# Antibody Fv variants against a Burkholderiales GTP-binding protein

The target was a GTP-binding protein from Burkholderiales.

Target sequence: MELLNHDLTHEFPQYLGKMSGLKASDAHFSTLCERYDAHNHTITQYEQGKTAIADDALEVMKKERLELKDAIYQLLKAD

Starting Fv: VH: EVTLKESGPALVKPTQTLTLTCTFSGFSLSTDGIGGGWIRQPPGKALEWLANIDDEDKKDYNPSLKNRLTISKDTSKNQVVLTMTNMDPVDTATYYCARSIIGIFDVWGQGTMVTVSS VL: DIQMTQSPSSLSASVGDRVTITCLASENIVFYLAWYQQKPGKAPKLLIYARSKLQSGVPSRFSGSGSGTDYTLTISSLQPEDFATYYCQQNSAPPYTFGGGTKVEIK

All structures described here were computed, and every gain, loss or lack of change in binding was likewise a prediction rather than a measurement.

## Round 1: L:F31H

The substitution L:F31H, in CDR-L1, was predicted to make the Fv bind much more weakly than the starting design. (H: and L: mark the antibody's heavy and light chains, each numbered sequentially; target residues have no prefix.)

L:Phe31 had rested against Glu64, Glu67 and Leu68 on a target helix. A phenyl ring can cover both a leucine and the nonpolar stems of glutamates, and the smaller, more polar histidine may have done this poorly. The variant could not be placed reliably on the target, so its contacts were unknown. The starting design remained the running best.

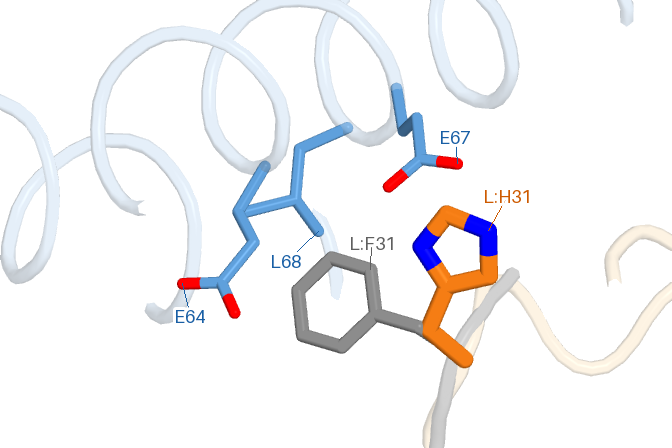
L:F31H overlaid on the earlier pose, with the old side chain in gray, the new one in orange and target residues Glu64, Glu67 and Leu68 in blue. Each close-up shows one of several predicted models, with close polar atoms joined by dashes; some don't hold up in repeat predictions, and the text doesn't count them.

## Round 2: L:V30Y

At the neighboring position, L:V30Y also gave a variant expected to bind far more weakly, and it was not kept. L:Val30 had lain against Glu67 and Leu68, whereas the tyrosine variant yielded no dependable model of the complex. A space that suited a compact, branched side chain may have been too small for a phenol ring.

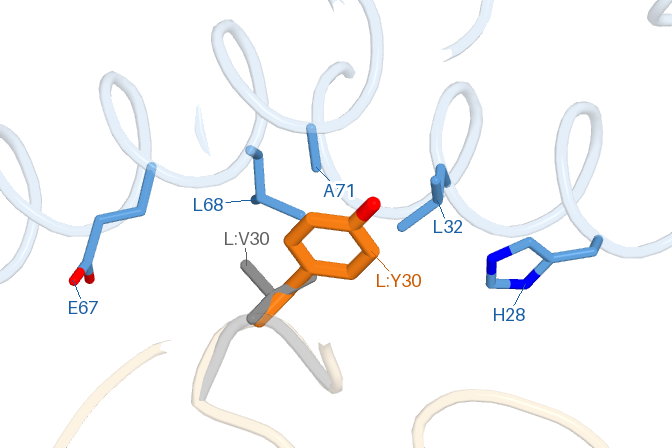
L:V30Y overlaid on the earlier pose, with target residues His28, Leu32, Glu67, Leu68 and Ala71.

## Round 3: L:F31N

With L:F31N, predicted binding fell far below that of the running best, and phenylalanine stayed. No reliable binding geometry emerged. Asparagine's short, polar amide offers little to replace a ring spread over Glu64, Glu67 and Leu68. Together with the histidine result, this suggested that the position needed a broad hydrophobic surface.

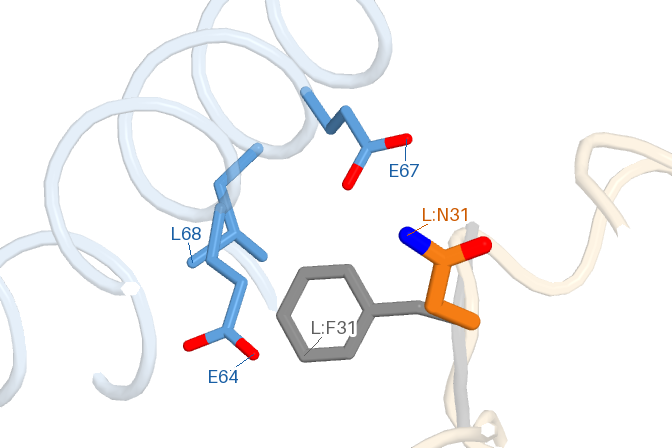
L:F31N superimposed on the earlier pose beside target residues Glu64, Glu67 and Leu68.

## Round 4: H:I102V

The CDR-H3 substitution H:I102V left predicted binding essentially unchanged and was not carried forward. H:Ile102 had only grazed the target's Arg35, and valine did the same. Neither hydrocarbon side chain could complement the arginine's charge, so shortening the residue by one carbon presumably removed little of value.

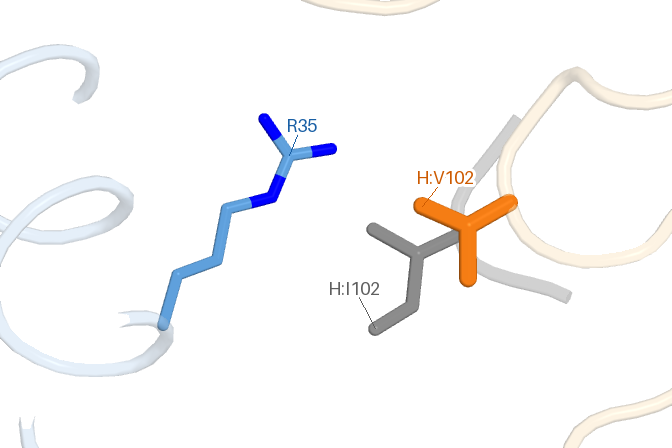
H:I102V beside target residue Arg35.

## Round 5: L:F31L/L:S92I

The double variant L:F31L/L:S92I was computed to bind much more weakly and was set aside. In the running best, L:Phe31 covered Glu64, Glu67 and Leu68, while L:Ser92 in CDR-L3 made a backbone hydrogen bond to Arg35. The variant's placement was too uncertain to show what became of these contacts. Leucine preserved hydrophobicity without the flat ring, and isoleucine added a branch close to the backbone; either change, or both, could have been responsible.

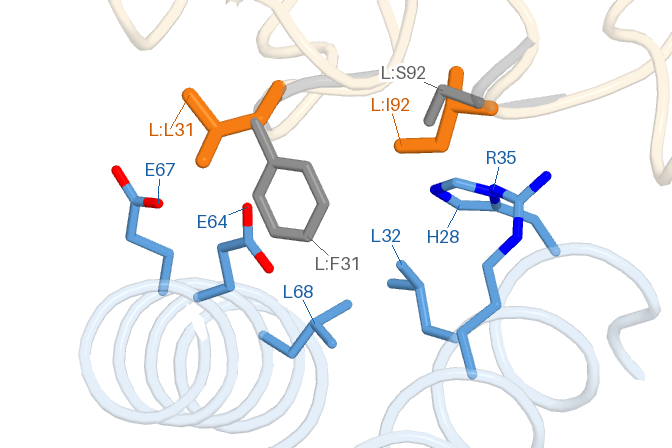
L:F31L/L:S92I overlaid on the earlier pose, with target residues His28, Leu32, Arg35, Glu64, Glu67 and Leu68.

## Round 6: H:I102D

The H:I102D variant was predicted to bind more tightly and became the running best. Where isoleucine had merely brushed Arg35, aspartate formed a salt bridge with it. The comparison with valine in round 4 was informative: trimming the side chain had made no appreciable difference, so the gain probably came from pairing a negative carboxylate with the positive guanidinium group.

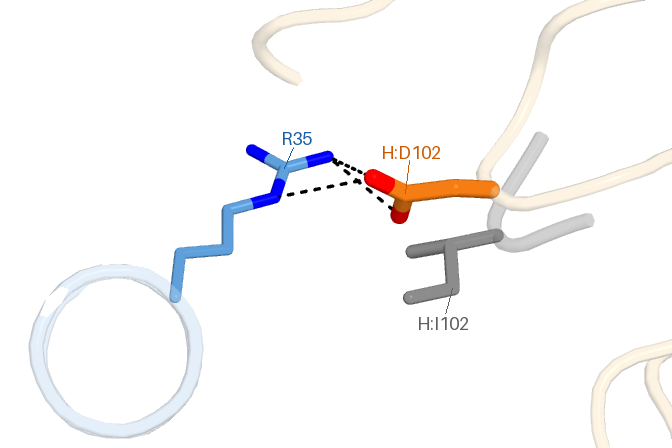
H:I102D beside target residue Arg35.

## Round 7: L:S92F

Adding L:S92F tightened predicted binding further, and the substitution was carried forward with H:Asp102. Phenylalanine preserved the backbone hydrogen bond to Arg35 and also settled against His28 and Leu32, on which serine had not packed. Elsewhere, L:Val30 lost its contact with Leu68. Burying an aromatic ring against a histidine and a leucine apparently outweighed that loss.

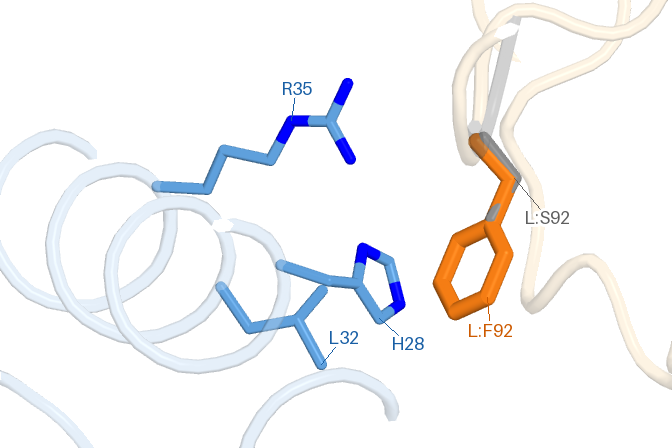
L:S92F with target residues His28, Leu32 and Arg35.

## Round 8: H:D102Y/L:Y32W

Together, H:D102Y/L:Y32W produced an Fv expected to bind far more weakly than the running best, so neither was retained. H:Asp102 had been paired with Arg35, and L:Tyr32 in CDR-L1 had packed against both Arg35 and Leu68. The variant had no trustworthy modelled pose. Removing the charge partner and bringing larger rings around the same arginine were both plausible causes, but the round could not separate them.

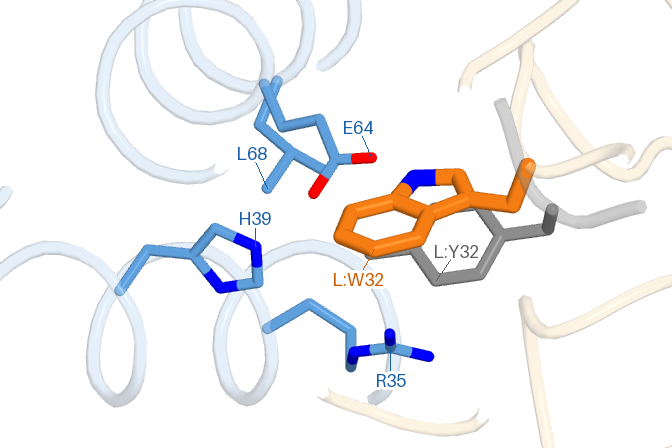
The L:Y32W substitution with target residues Arg35, His39, Glu64 and Leu68.

## Round 9: H:D102Q/L:N91E

The double variant H:D102Q/L:N91E was computed to bind more tightly and took over as the running best. H:Gln102 gave up the salt bridge and kept only a marginal contact with Arg35. In CDR-L3, L:Glu91 made a backbone hydrogen bond to Arg35, just as asparagine had.

The new contacts appeared elsewhere. L:Glu27 packed against His28, L:Asn28 gained a backbone hydrogen bond to that histidine, and L:Val30 recovered its contact with Leu68. In addition, L:Arg51 no longer lay close to the similarly charged Lys63.

Contacts at the substituted positions therefore did not explain the gain, which may have reflected a small resettling of the light chain. Glutamate also kept a negative charge in the vicinity of Arg35, although it formed no salt bridge. Neither substitution was tested alone, so the credit belonged to the pair.

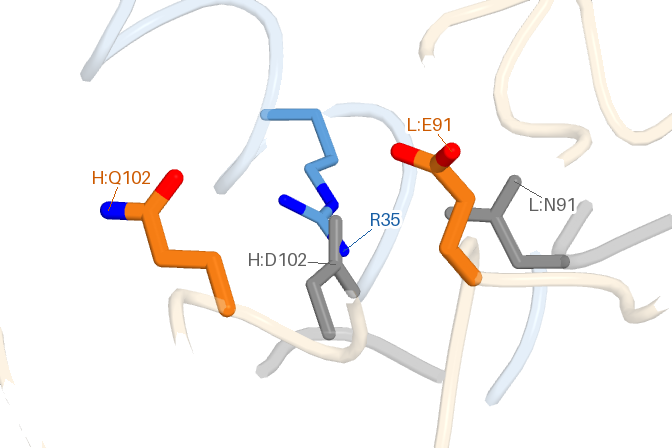
H:D102Q/L:N91E with target residue Arg35.

## Round 10: L:Y32F/L:A93L

Predicted affinity stayed about level after L:Y32F/L:A93L, and the running best was unchanged. Phenylalanine lay against Arg35 and Leu68 as tyrosine had. In CDR-L3, L:Ala93 had been just within reach of Thr31, whereas leucine packed against both Ala27 and Thr31. H:Gln102 also gained a backbone hydrogen bond to Arg35, and L:Phe31 reached His39.

The added contacts thus brought no net benefit. The preserved packing suggested that the ring of L:Tyr32 mattered more than its hydroxyl, although opposing effects of the two substitutions could have cancelled.

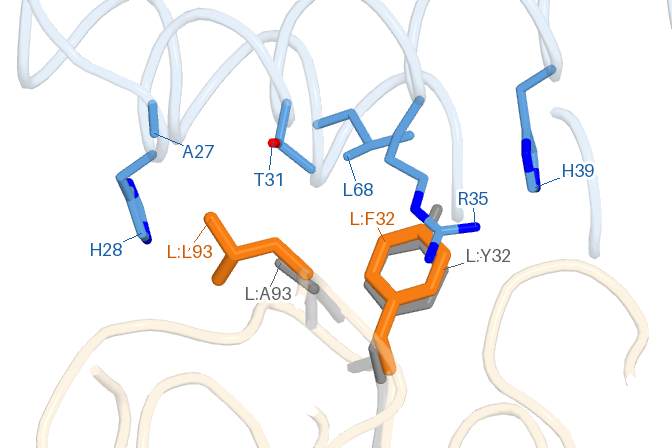
L:Y32F/L:A93L with target residues Ala27, His28, Thr31, Arg35, His39 and Leu68.

## Round 11: L:E27D/L:Y32N

An Fv carrying L:E27D/L:Y32N, both in CDR-L1, was predicted to bind much more weakly and was dropped. L:Asp27 maintained the packing that glutamate had made against His28. L:Asn32, however, lost Leu68 and scarcely reached Arg35. Removal of the ring that had spanned these two residues was the likelier cause, though the paired change left this unproven.

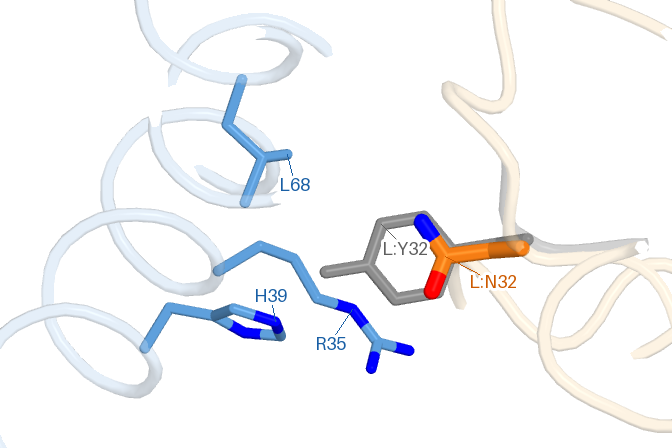
The L:Y32N substitution with target residues Arg35, His39 and Leu68.

## Round 12: L:F92I

L:F92I weakened predicted binding sharply, so phenylalanine was retained. In the running best, its ring lay across His28, Thr31, Leu32 and Arg35. Isoleucine kept the backbone hydrogen bond to Arg35 but none of this packing. A new backbone hydrogen bond between H:Gln102 and Arg35, and a hydrogen bond between L:Glu27 and His28, did not compensate. Hydrophobicity alone appeared insufficient: like serine, isoleucine lacked the reach and flat face of the ring.

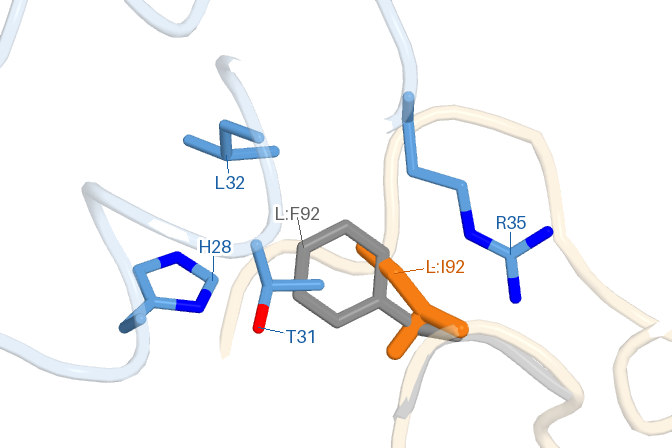
L:F92I with target residues His28, Thr31, Leu32 and Arg35.

## Round 13: L:N28D/L:A93P

Much weaker binding was predicted for L:N28D/L:A93P, which was not kept. L:Asp28 lost the backbone hydrogen bond to His28 and made no lasting contact with the target. L:Pro93 packed against His28, in place of alanine's faint contact with Thr31.

The effects spread through the light chain. L:Glu27 lost its packing on His28, both L:Glu91 and L:Phe92 lost their backbone hydrogen bonds to Arg35, and L:Arg51 again approached Lys63, although L:Tyr32 gained a hydrogen bond to Arg35. Proline restricts backbone geometry and may have reshaped CDR-L3, but the new charge in CDR-L1 could also have contributed.

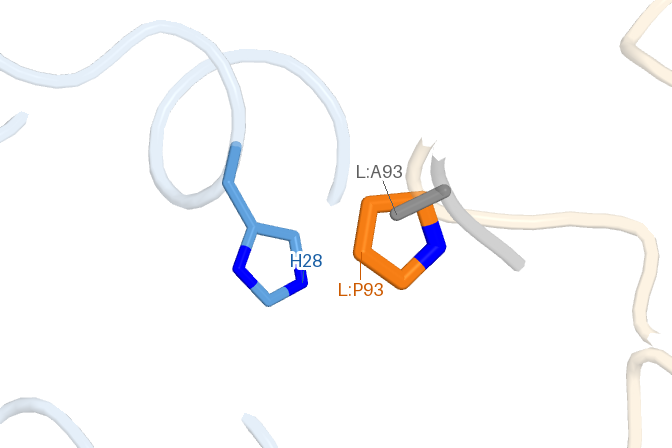
The L:A93P substitution beside target residue His28, with the earlier binder overlaid on the new pose.

## Round 14: L:K53I

The CDR-L2 variant L:K53I was expected to bind more weakly, and lysine stayed. L:Lys53 had formed a salt bridge with Glu64, while the shorter, uncharged isoleucine found no stable partner on the target. The ion pair therefore seemed useful, though its removal cost less than replacing L:Phe31 or L:Phe92.

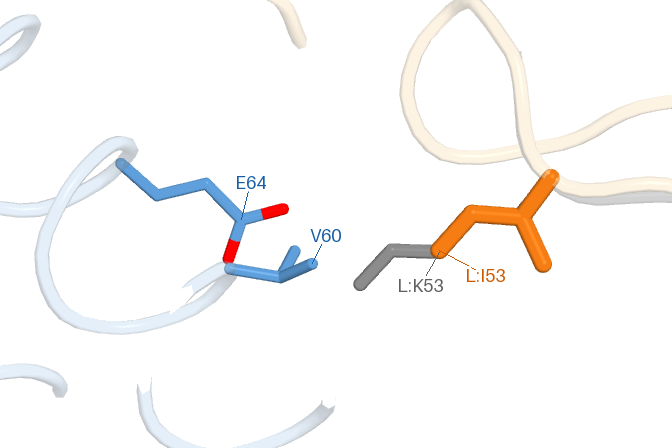
L:K53I with target residues Val60 and Glu64.

## Round 15: L:A93Y

With L:A93Y, the Fv was modelled as binding more weakly, leaving the running best in place. Tyrosine packed against His28 and Thr31, where alanine had only skimmed Thr31, so the contacts did not account for the loss. One possibility was that a large ring fitted awkwardly beside His28, which other light-chain residues already engaged.

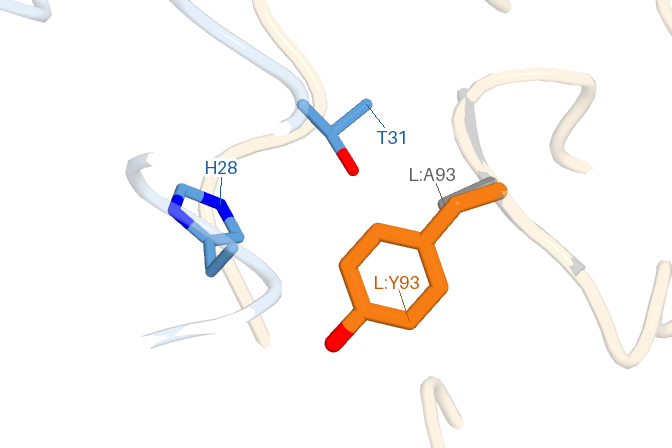
L:A93Y with target residues His28 and Thr31.

## Round 16: H:E56D

H:E56D, in CDR-H2, had no appreciable effect on predicted binding and was not adopted. Neither glutamate nor aspartate made a persistent contact with the target. A neutral result was consistent with shortening a side chain outside the interface while preserving its charge.

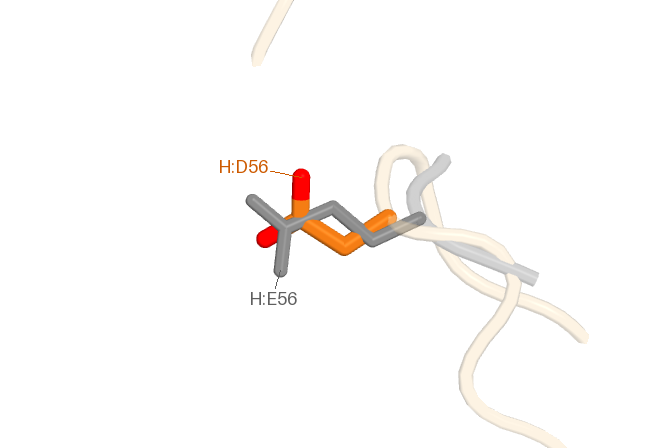
H:E56D, with no target residue near enough to be drawn.

## The final design and what the predictions favor

The best design overall was that of round 9. It differed from the starting Fv by H:I102Q/L:N91E/L:S92F and was predicted to bind far more tightly, through a confidently modelled interface.

Final Fv: VH: EVTLKESGPALVKPTQTLTLTCTFSGFSLSTDGIGGGWIRQPPGKALEWLANIDDEDKKDYNPSLKNRLTISKDTSKNQVVLTMTNMDPVDTATYYCARSIQGIFDVWGQGTMVTVSS VL: DIQMTQSPSSLSASVGDRVTITCLASENIVFYLAWYQQKPGKAPKLLIYARSKLQSGVPSRFSGSGSGTDYTLTISSLQPEDFATYYCQQEFAPPYTFGGGTKVEIK

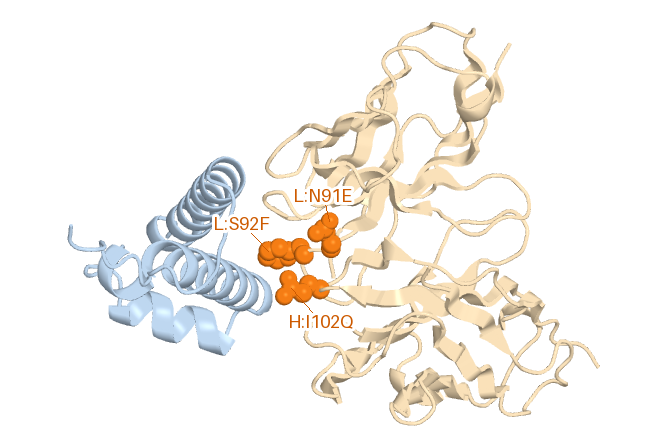
The final complex, with the target in pale blue, the binder in pale orange and the side chains that differ from the start as orange spheres.

The predictions favored an interface carried by the light chain, with aromatic rings laid against the target's helices. L:Phe31 covered Glu64, Glu67 and Leu68, while L:Phe92 covered His28, Thr31, Leu32 and Arg35. L:Tyr32 linked the two patches through Arg35 and Leu68, and phenylalanine appeared tolerable there. Beside these rings, the compact L:Val30 suited Glu67 and Leu68.

Polar contacts completed the modelled site. L:Lys53 paired with Glu64, and L:Arg51, which was never varied, paired with Glu67. L:Glu27 and L:Asn28 engaged His28, and L:Glu91 and L:Phe92 held Arg35 through backbone hydrogen bonds. An acidic residue near Arg35 seemed helpful, either as H:Asp102 or, less certainly, as L:Glu91 combined with H:Gln102.

The predictions argued against replacing L:Phe31 with a polar residue, L:Phe92 with isoleucine or L:Lys53 with a hydrophobic residue, and against tyrosine in place of L:Val30 or L:Ala93. Tryptophan or asparagine in place of L:Tyr32, and proline in place of L:Ala93, also warranted caution, although each was tested only alongside another substitution. Throughout, suitable shape and charge were better guides to predicted affinity than added contacts alone.